Engineer: The target has just one tryptophan, and it sits in a loop at the edge of the binding site, beside a helix lined with phenylalanines. The protein is an XRE-family transcriptional regulator from Tahibacter amnicola, possibly only one domain of it. The binder is a 76-residue minibinder.

Target sequence: MPNNDTLGSLITTARKAKGLSQKELAERVALSPQYLNDIEHDRRMPSSPEFVTQVARVLSLDADYLSFLADTWPDSLRRQIKSADDFTRLVTAFRRKQSGS
Starting binder sequence: SERRRRAFFRFFLRQLARFLSERLDEREVEEIRRKAKSPEEYLEELVKAAARSGGFKDPSEAERLLRVLKEAYAAQ

A model of the two together, with the target as the first chain:
Amino acid sequence: MPNNDTLGSLITTARKAKGLSQKELAERVALSPQYLNDIEHDRRMPSSPEFVTQVARVLSLDADYLSFLADTWPDSLRRQIKSADDFTRLVTAFRRKQSGS
Amino acid sequence: SERRRRAFFRFFLRQLARFLSERLDEREVEEIRRKAKSPEEYLEELVKAAARSGGFKDPSEAERLLRVLKEAYAAQ
């Protein structure tokens, strides 16, 4: 049970569990194998929000968690944020959910 | 868990700072960064700057956000 996942380590583990090589995963998500290798070794962070969506889909990973590790908003939340007011609503709701479980 | 909760909150704070700094005047952001004595003060000053520049449709939302941030920092 991993307790200190990084983006790279999670992707590596999930890819191997699916029996995919880096080249095969890169082809499925339209990335170069070198770019994927850099991300898996934590040398680089993705610059495109599409990376998270596509990798999560192919590897059957939780897209929200993958977004968190990639230091970016999940697509569903990003589309809801249009002004600073949205952050006030989100932080209030986020804190209540975390405490209320 | 509490560790997961704190990690999500820190993530939220980084995203908020990024959102605000990208939409404010670059010179103003640089001045805030230079004068801030802590990451917490930096973020609070960004929120205040956004409130002054029309980044909040409802000014009370800026006040609520500042209150939540101060409470969260005090809980650390």

Analyst: That tryptophan is W73. Around it lie F68, F87, L90, V91 and F94, with charged D5, D71, D85 and R95 among them. Both the structures and the effects of each mutation are inferred from a structure prediction model's view of the interface; nothing here is measured.

Engineer: The first parent sequence is the starting binder. Would F8M, in helix 1, plus F56M, in a loop, likely compromise the hold of the binder on the target?

Analyst: Yes, the predicted hold is weaker, so the parent sequence stays. The model cannot place either version on the target with confidence, so no contacts explain the drop. Both mutations swap an aromatic ring for a flexible, still greasy side chain.

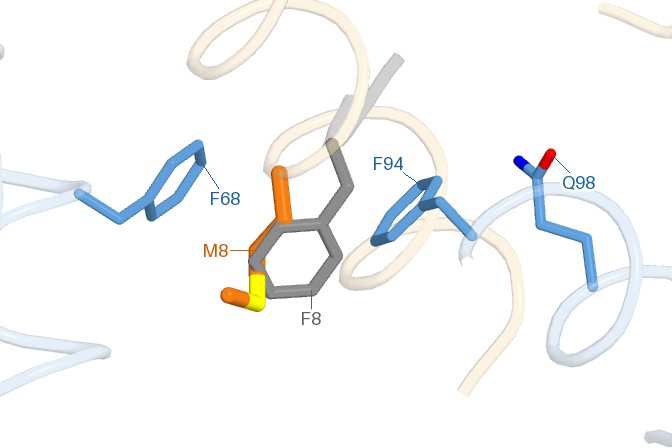
Close-up of F8M near target residues F68, F94 and Q98, with the old side chain in gray, the new one in orange and the target in blue. These views use one predicted model apiece and draw its polar contacts as dashes; the description keeps to bonds found in a majority of the models.

Engineer: Next are three mutations in helix 1: R4Y+F12I+F19Y. Does this mutant bind more tightly than the parent sequence?

Analyst: Yes, much more tightly by prediction, and all three mutations are carried forward. The parent has no trustworthy pose to compare, but the mutant does. Y4 lies against the target's D64, Y65 and F68, I12 against W73, F87 and L90, and Y19 against S83, A84 and F87. My inference is that these side chains suit a largely greasy surface, though nothing shows which one matters most.

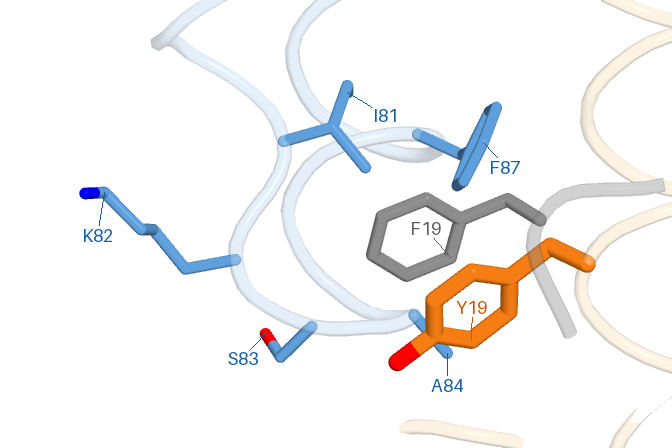
Close-up of F19Y near target residues I81, K82, S83, A84 and F87.

Engineer: Evaluate the effect of R10Y, in helix 1, plus R64K and L65Q, both in helix 4, on the affinity of the binder for the target.

Analyst: Predicted affinity decreases sharply, and the parent sequence stays. In the parent, R10 only grazes the target's N4, D5 and L69, R64 has no steady contact, and L65 rests against T88. The mutant loses its confident pose altogether. Polar glutamine in place of greasy leucine may contribute, but the three changes cannot be separated.

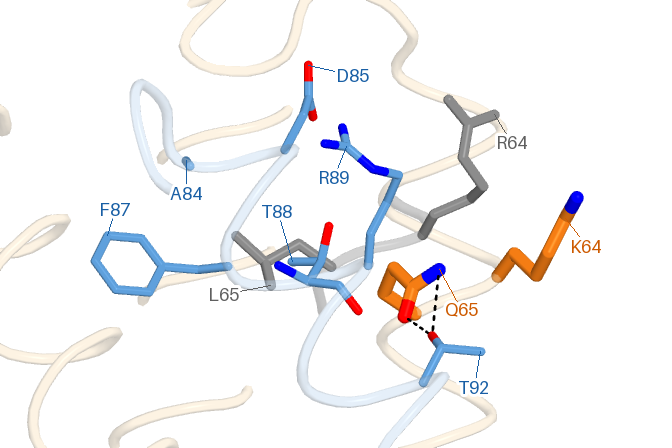
Close-up of R64K and L65Q near target residues A84, D85, F87, T88, R89 and T92.

Engineer: Say whether A7W+R18G, both in helix 1, raises binding.

Analyst: It doesn't; predicted binding falls far below the parent sequence, which stays. The parent's A7 sits against the target's Y65 and F68, while R18 forms a salt bridge with D71. The mutant has no reliable pose. Glycine has no side chain to pair with D71, and tryptophan is far bulkier than alanine; I infer that either could hurt.

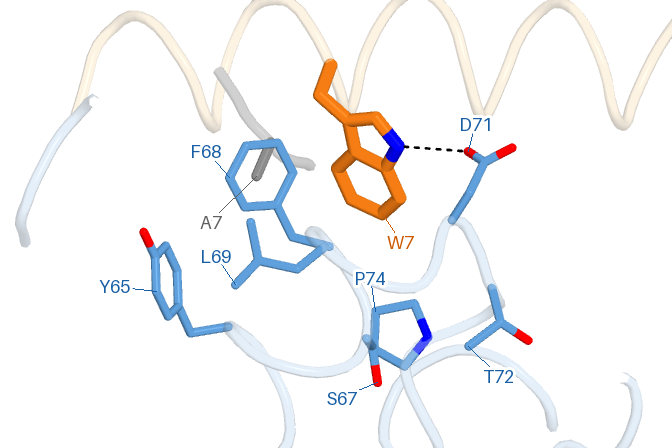
Close-up of A7W near target residues Y65, S67, F68, L69, D71, T72 and P74.

Engineer: Would L65K+A72G, both in helix 4, likely compromise the hold on the target?

Analyst: Yes, and badly, according to the prediction; the parent sequence stays. L65 touches T88 in the parent, A72 has no steady target contact, and the mutant's pose is not dependable. Lysine puts a charge where leucine was greasy, a plausible cause. Glycine also tends to loosen helices, so the blame may be shared.

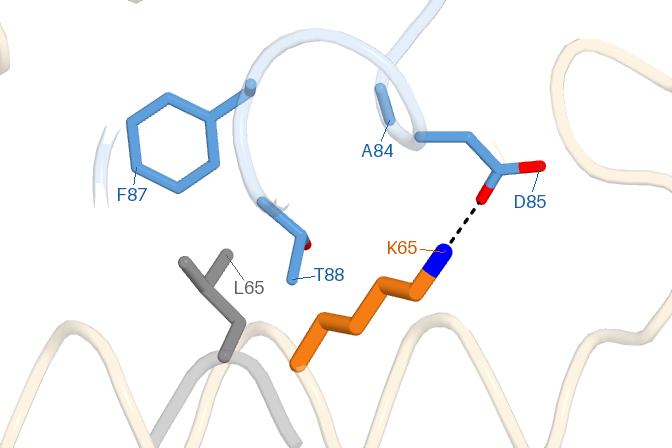
Close-up of L65K near target residues A84, D85, F87 and T88.

Engineer: Back to helix 1 with R5A+L16N. Does this mutant bind more tightly than the parent sequence?

Analyst: No, predicted binding is essentially unchanged, so neither mutation is carried forward. R5 only brushes F94, whereas A5 settles against it. L16 and its replacement N16 both lie against F87. The contacts are largely kept, which fits the flat result.

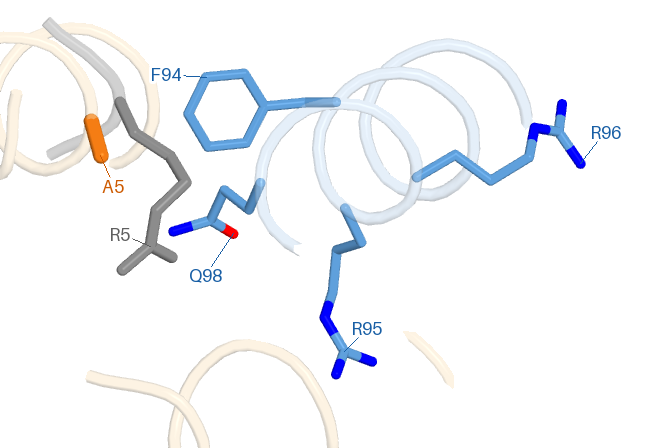
Close-up of R5A near target residues F94, R95, R96 and Q98.

Engineer: Evaluate the effect of F11Y+I12R, side by side in helix 1, on affinity.

Analyst: Predicted affinity drops heavily, and the parent sequence stays. Its F11 covers the target's F68, D71, T72, W73 and P74, while I12 meets W73, F87 and L90. The mutant's pose cannot be trusted. Arginine brings a charge to a place where isoleucine met mostly greasy residues, which I infer is costly; the part played by F11Y is unclear.

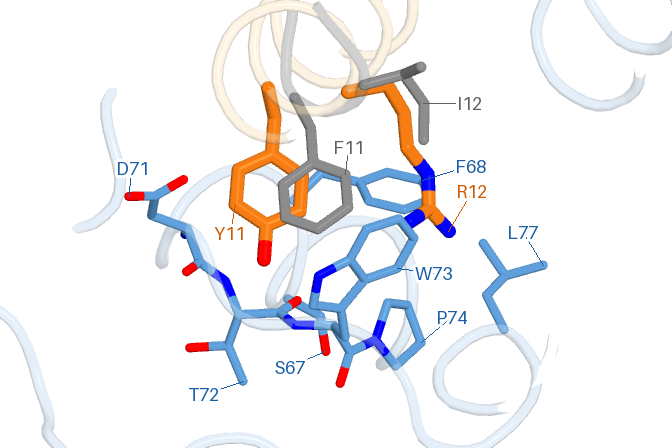
F11Y and I12R laid onto the earlier design's pose, near target residues S67, F68, D71, T72, W73, P74 and L77.

Engineer: Say whether F8L+R10V, in helix 1, plus E71A, in helix 4, raises binding.

Analyst: It doesn't; the prediction is a large loss, and the parent sequence stays. There, F8 fits against F68, L90 and F94, R10 makes only light contact with N4, D5 and L69, and E71 forms a salt bridge with R95. None of this survives in a confident pose. Leucine's smaller, ringless side chain may cover those phenylalanines less well, but three changes came together.

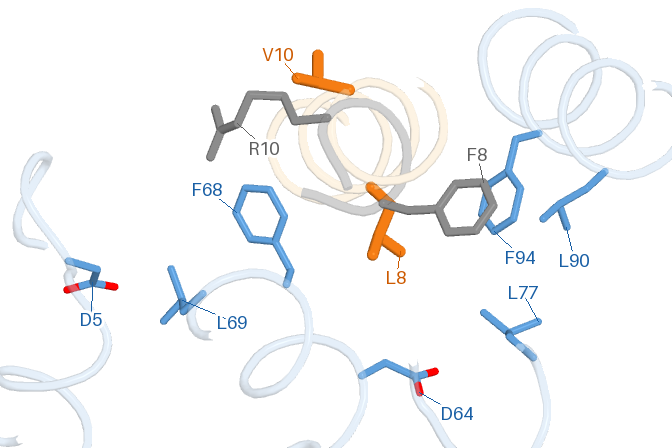
Close-up of F8L and R10V near target residues D5, D64, F68, L69, L77, L90 and F94.

Engineer: Would S1F, in the loop at the start of the chain, plus R3I and Y19L, in helix 1, likely compromise the hold?

Analyst: Yes, severely, in the model's estimate; the parent sequence stays. S1 has no steady contact in the parent, but R3 forms a salt bridge with the target's D5, and Y19 lies against S83, A84 and F87. The mutant has no firm pose. Uncharged isoleucine cannot pair with D5, one likely factor among several.

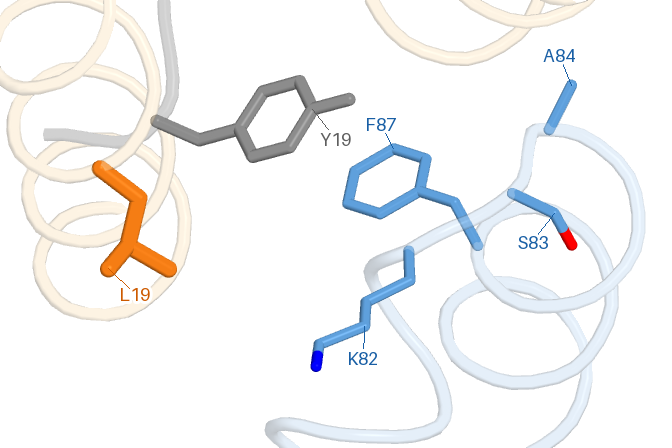
Close-up of Y19L near target residues K82, S83, A84 and F87.

Engineer: Does the helix 1 mutant F9M+R10N+Y19R bind more tightly than the parent sequence?

Analyst: No, predicted binding is much weaker, and the parent sequence stays. This time the pose can be read. M9 touches V91 and F94, where F9 only skimmed V91, and N10 loses R10's light contacts. R19 reaches I81 and F87 but gives up S83 and A84. Binder residues E61 and R64 even gain polar contacts with D85. Losing tyrosine's ring beside F87 may matter, but the contacts don't fully explain so large a fall.

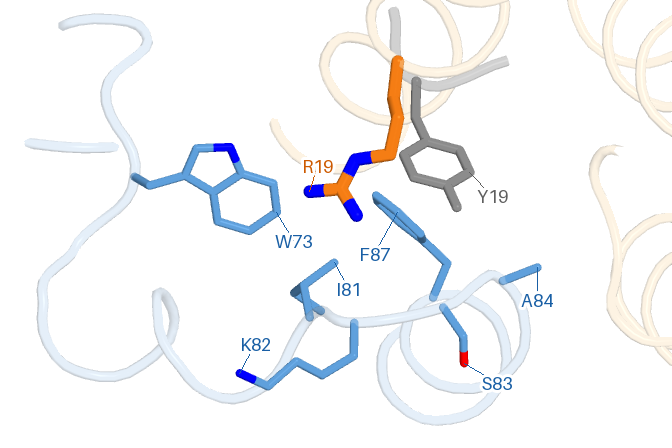
Close-up of Y19R near target residues W73, I81, K82, S83, A84 and F87.

Engineer: Evaluate the effect of F8Y+F9Y, neighbors in helix 1, on affinity.

Analyst: Predicted affinity falls steeply, and the parent sequence stays. Y8 keeps F68 and F94 but loses L90, while Y9 touches V91, F94 and Q98. Elsewhere, the binder's R3 loses its salt bridge with D5 and R6 its hydrogen bond to N4. I infer that the added hydroxyls sit poorly among greasy neighbors, though which tyrosine does more harm is unknown.

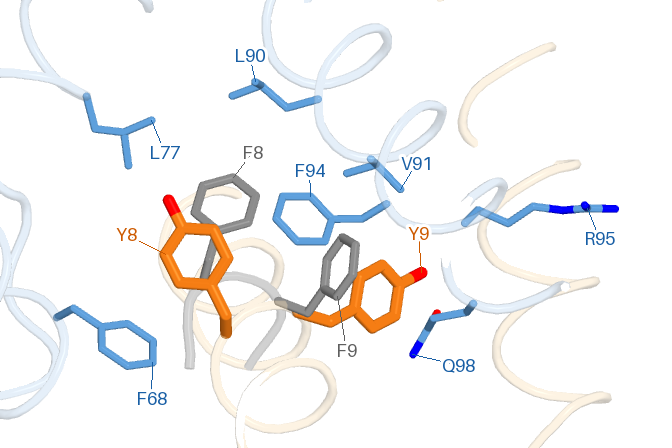
Close-up of F8Y and F9Y near target residues F68, L77, L90, V91, F94, R95 and Q98.

Engineer: Say whether R5T, in helix 1, plus E61Q, in helix 4, raises binding.

Analyst: It does, by prediction, and both mutations join the parent sequence. T5 rests against F94, which R5 only brushed. E61 sits near the target's D85, and two negative charges repel. Neutral Q61 still touches D85, adds T88, and forms a hydrogen bond to T88 through its own backbone. Relief of that repulsion is a reasonable inference, but R5T may share the credit.

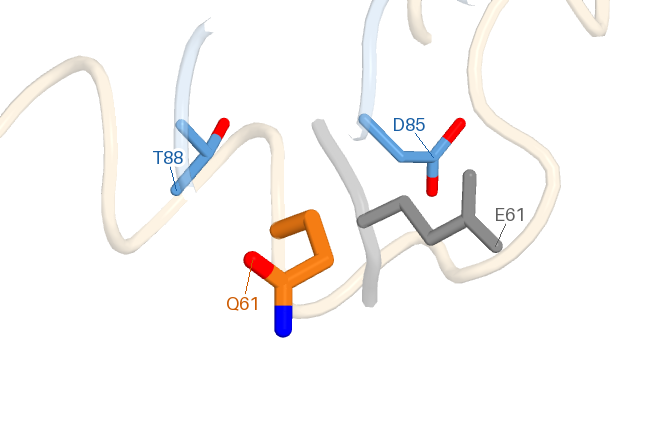
Close-up of E61Q near target residues D85 and T88.

Engineer: Would D58K, in a loop, plus E71Y, in helix 4, likely compromise the hold?

Analyst: Unlikely; the hold is predicted to tighten, and both mutations are carried forward. The losses are real: D58's backbone hydrogen bond to D85 goes, as does E71's salt bridge with R95. In return, Y71 lies against R95, R6 bonds to the backbone of N3, and V68 meets T88. An aromatic ring can pack well against arginine, which may help, but the pair was not separated.

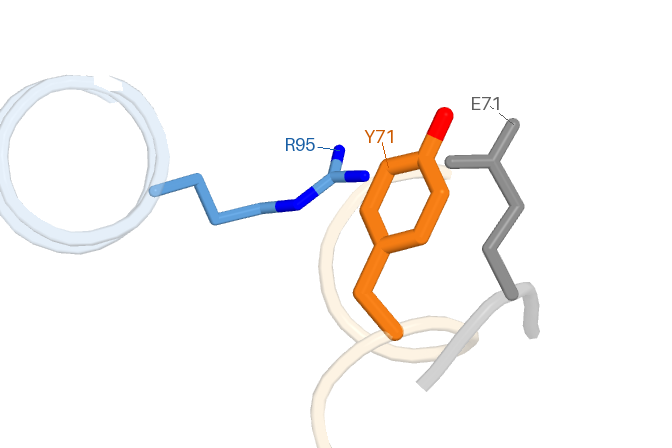
Close-up of E71Y near target residue R95.

Engineer: Does R6Y+F11L, in helix 1, bind more tightly than the new parent sequence?

Analyst: No, it is predicted to bind far more weakly, and the parent sequence stays. R6 hydrogen-bonds to N4 and to the backbone of N3, while F11 spans F68, D71, T72, W73 and P74. The mutant has no confident pose. Leucine offers less surface than phenylalanine to cover that patch, a likely but unproven contribution.

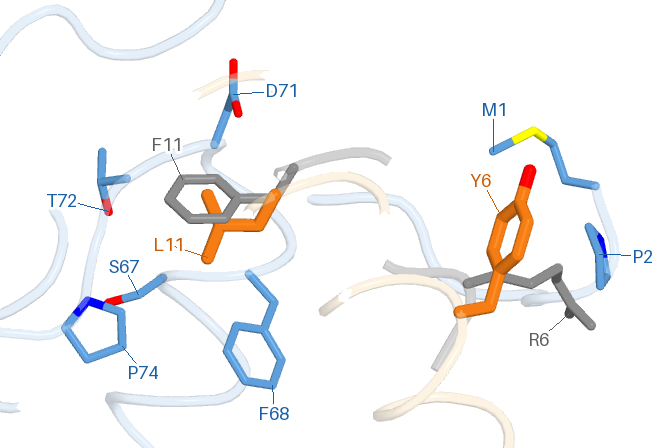
Close-up of R6Y and F11L near target residues M1, P2, S67, F68, D71, T72 and P74.

Engineer: Evaluate the effect of F8Y, in helix 1, plus L65F and Y71R, in helix 4, on affinity.

Analyst: Predicted affinity decreases greatly, and the parent sequence stays. Some contacts actually grow: Y8 adds L77 and a hydrogen bond to the backbone of L90, and F65 adds F87 to T88. But R71 now faces the target's R95, and like charges repel, which I infer is part of the cost. Q61 also loses D85, and V68 loses T88.

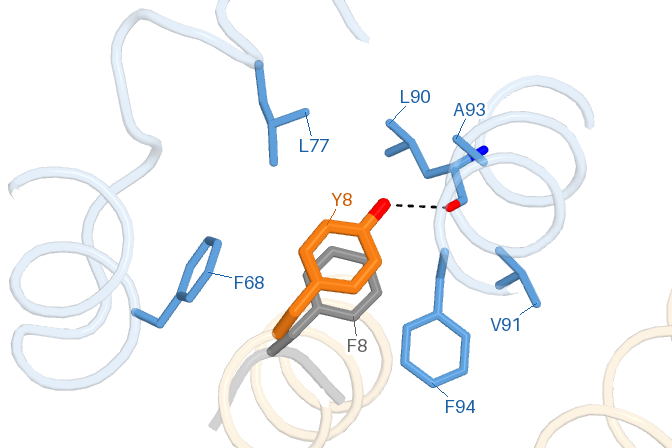
Close-up of F8Y near target residues F68, L77, L90, V91, A93 and F94.

Engineer: Say whether A7S+F11L, in helix 1, raises binding.

Analyst: It doesn't; predicted binding drops far below the parent sequence, which stays. A7 nestles against Y65 and F68, and F11 covers the patch around W73. The mutant's pose is unreliable. The smaller, ringless leucine is again a plausible cause, but serine's added polarity could also count.

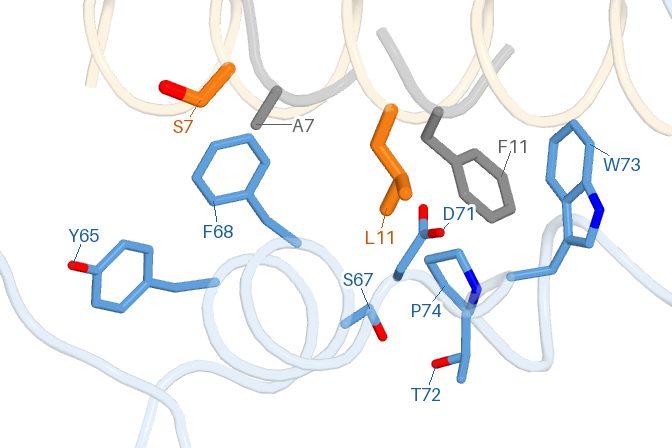
Close-up of A7S and F11L near target residues Y65, S67, F68, D71, T72, W73 and P74.

Engineer: Would R6H+L16N, in helix 1, plus Y71L, in helix 4, likely compromise the hold?

Analyst: Yes, by a wide margin in the prediction; the parent sequence stays. H6 keeps its contacts with N4 but loses the hydrogen bond to the backbone of N3. N16 still touches F87, L71 still touches R95, and F9 loses V91. Leucine lacks the ring that tyrosine sets against R95, a possible factor, yet these modest shifts don't account for the size of the loss.

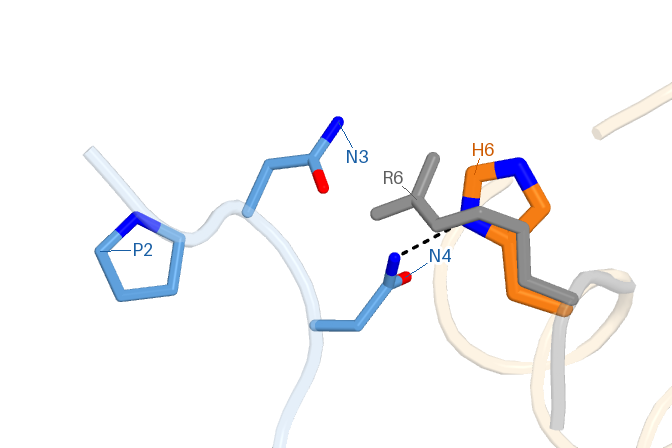
Close-up of R6H near target residues P2, N3 and N4.

Engineer: Does R3E, in helix 1, plus Y71E, in helix 4, bind more tightly than the parent sequence?

Analyst: No, predicted binding is much weaker, and the parent sequence stays. R3's salt bridge with D5 disappears; E3 touches N3 and Y65 instead. E71 makes only slight contact with R95, and R6 loses its hydrogen bonds to N3 and N4. Reversing the charge at position 3 removes an attraction to D5, which probably hurts, though Y71E is not ruled out.

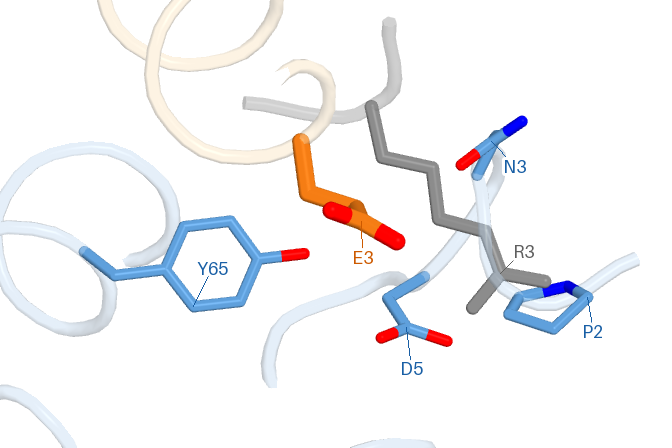
Close-up of R3E near target residues P2, N3, D5 and Y65.

Engineer: Evaluate the effect of Y19E, in helix 1, plus F56T, in a loop, on affinity.

Analyst: Predicted affinity collapses, and the parent sequence stays. Y19 lies against I81, S83, A84 and F87, and F56 against A84. The mutant has no dependable pose. Glutamate places a charge where an aromatic ring met greasy I81 and F87, a likely problem, while F56T also gives up a ring.

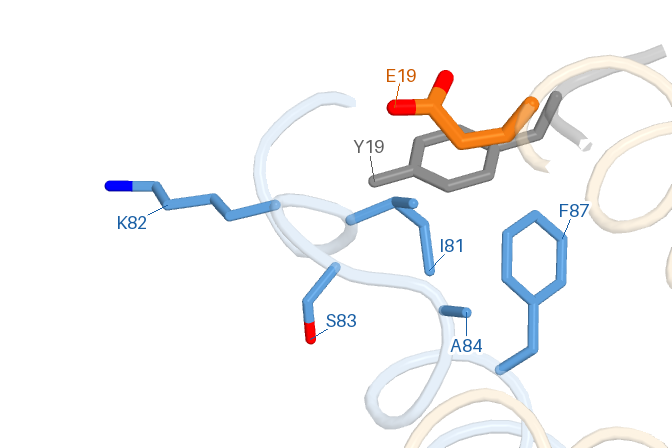
Y19E laid onto the earlier design's pose, near target residues I81, K82, S83, A84 and F87.

Engineer: Which design is the overall best, then?

Analyst: The parent sequence as it now stands, with R4Y, F12I, F19Y, R5T, E61Q, D58K and E71Y. It is predicted to bind far better than the starting binder.

Final binder sequence: SERYTRAFFRFILRQLARYLSERLDEREVEEIRRKAKSPEEYLEELVKAAARSGGFKKPSQAERLLRVLKYAYAAQ

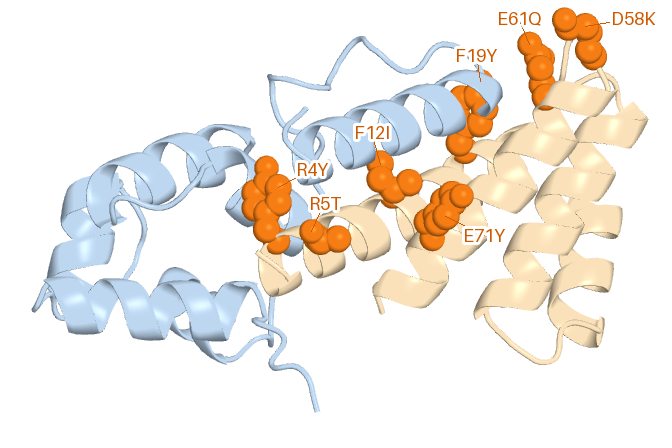
The whole final complex, with the target in pale blue, the binder in pale orange and the side chains that differ from the start as orange spheres.

Engineer: What does this target want from a binder?

Analyst: The predictions favor a helix with a greasy, aromatic face. In this binder, F8 and F9 meet F94, F11 covers F68 and W73, I12 also meets W73, and Y19 sits by F87. Every replacement tried at 8, 9, 11 and 19 after the first gain came with a large predicted loss, always alongside other mutations. Even tyrosine for phenylalanine fared badly at 8, 9 and 11. A7 is best kept small and nonpolar, on the same shared evidence.

Around that face, the predictions favor positive charge facing the target's acids: R3 toward D5 and R18 toward D71. R6 serves N3 and N4 through hydrogen bonds. On helix 4, they favor leucine at 65, neutral glutamine at 61 near D85, and tyrosine at 71 against R95. Position 16 looks more tolerant, since L16N was neutral in one pairing.

What to avoid is charge within the greasy face, arginine facing R95, and acids near D85 or D5. Since no mutation was tested alone, each of these remains a lead, not a rule.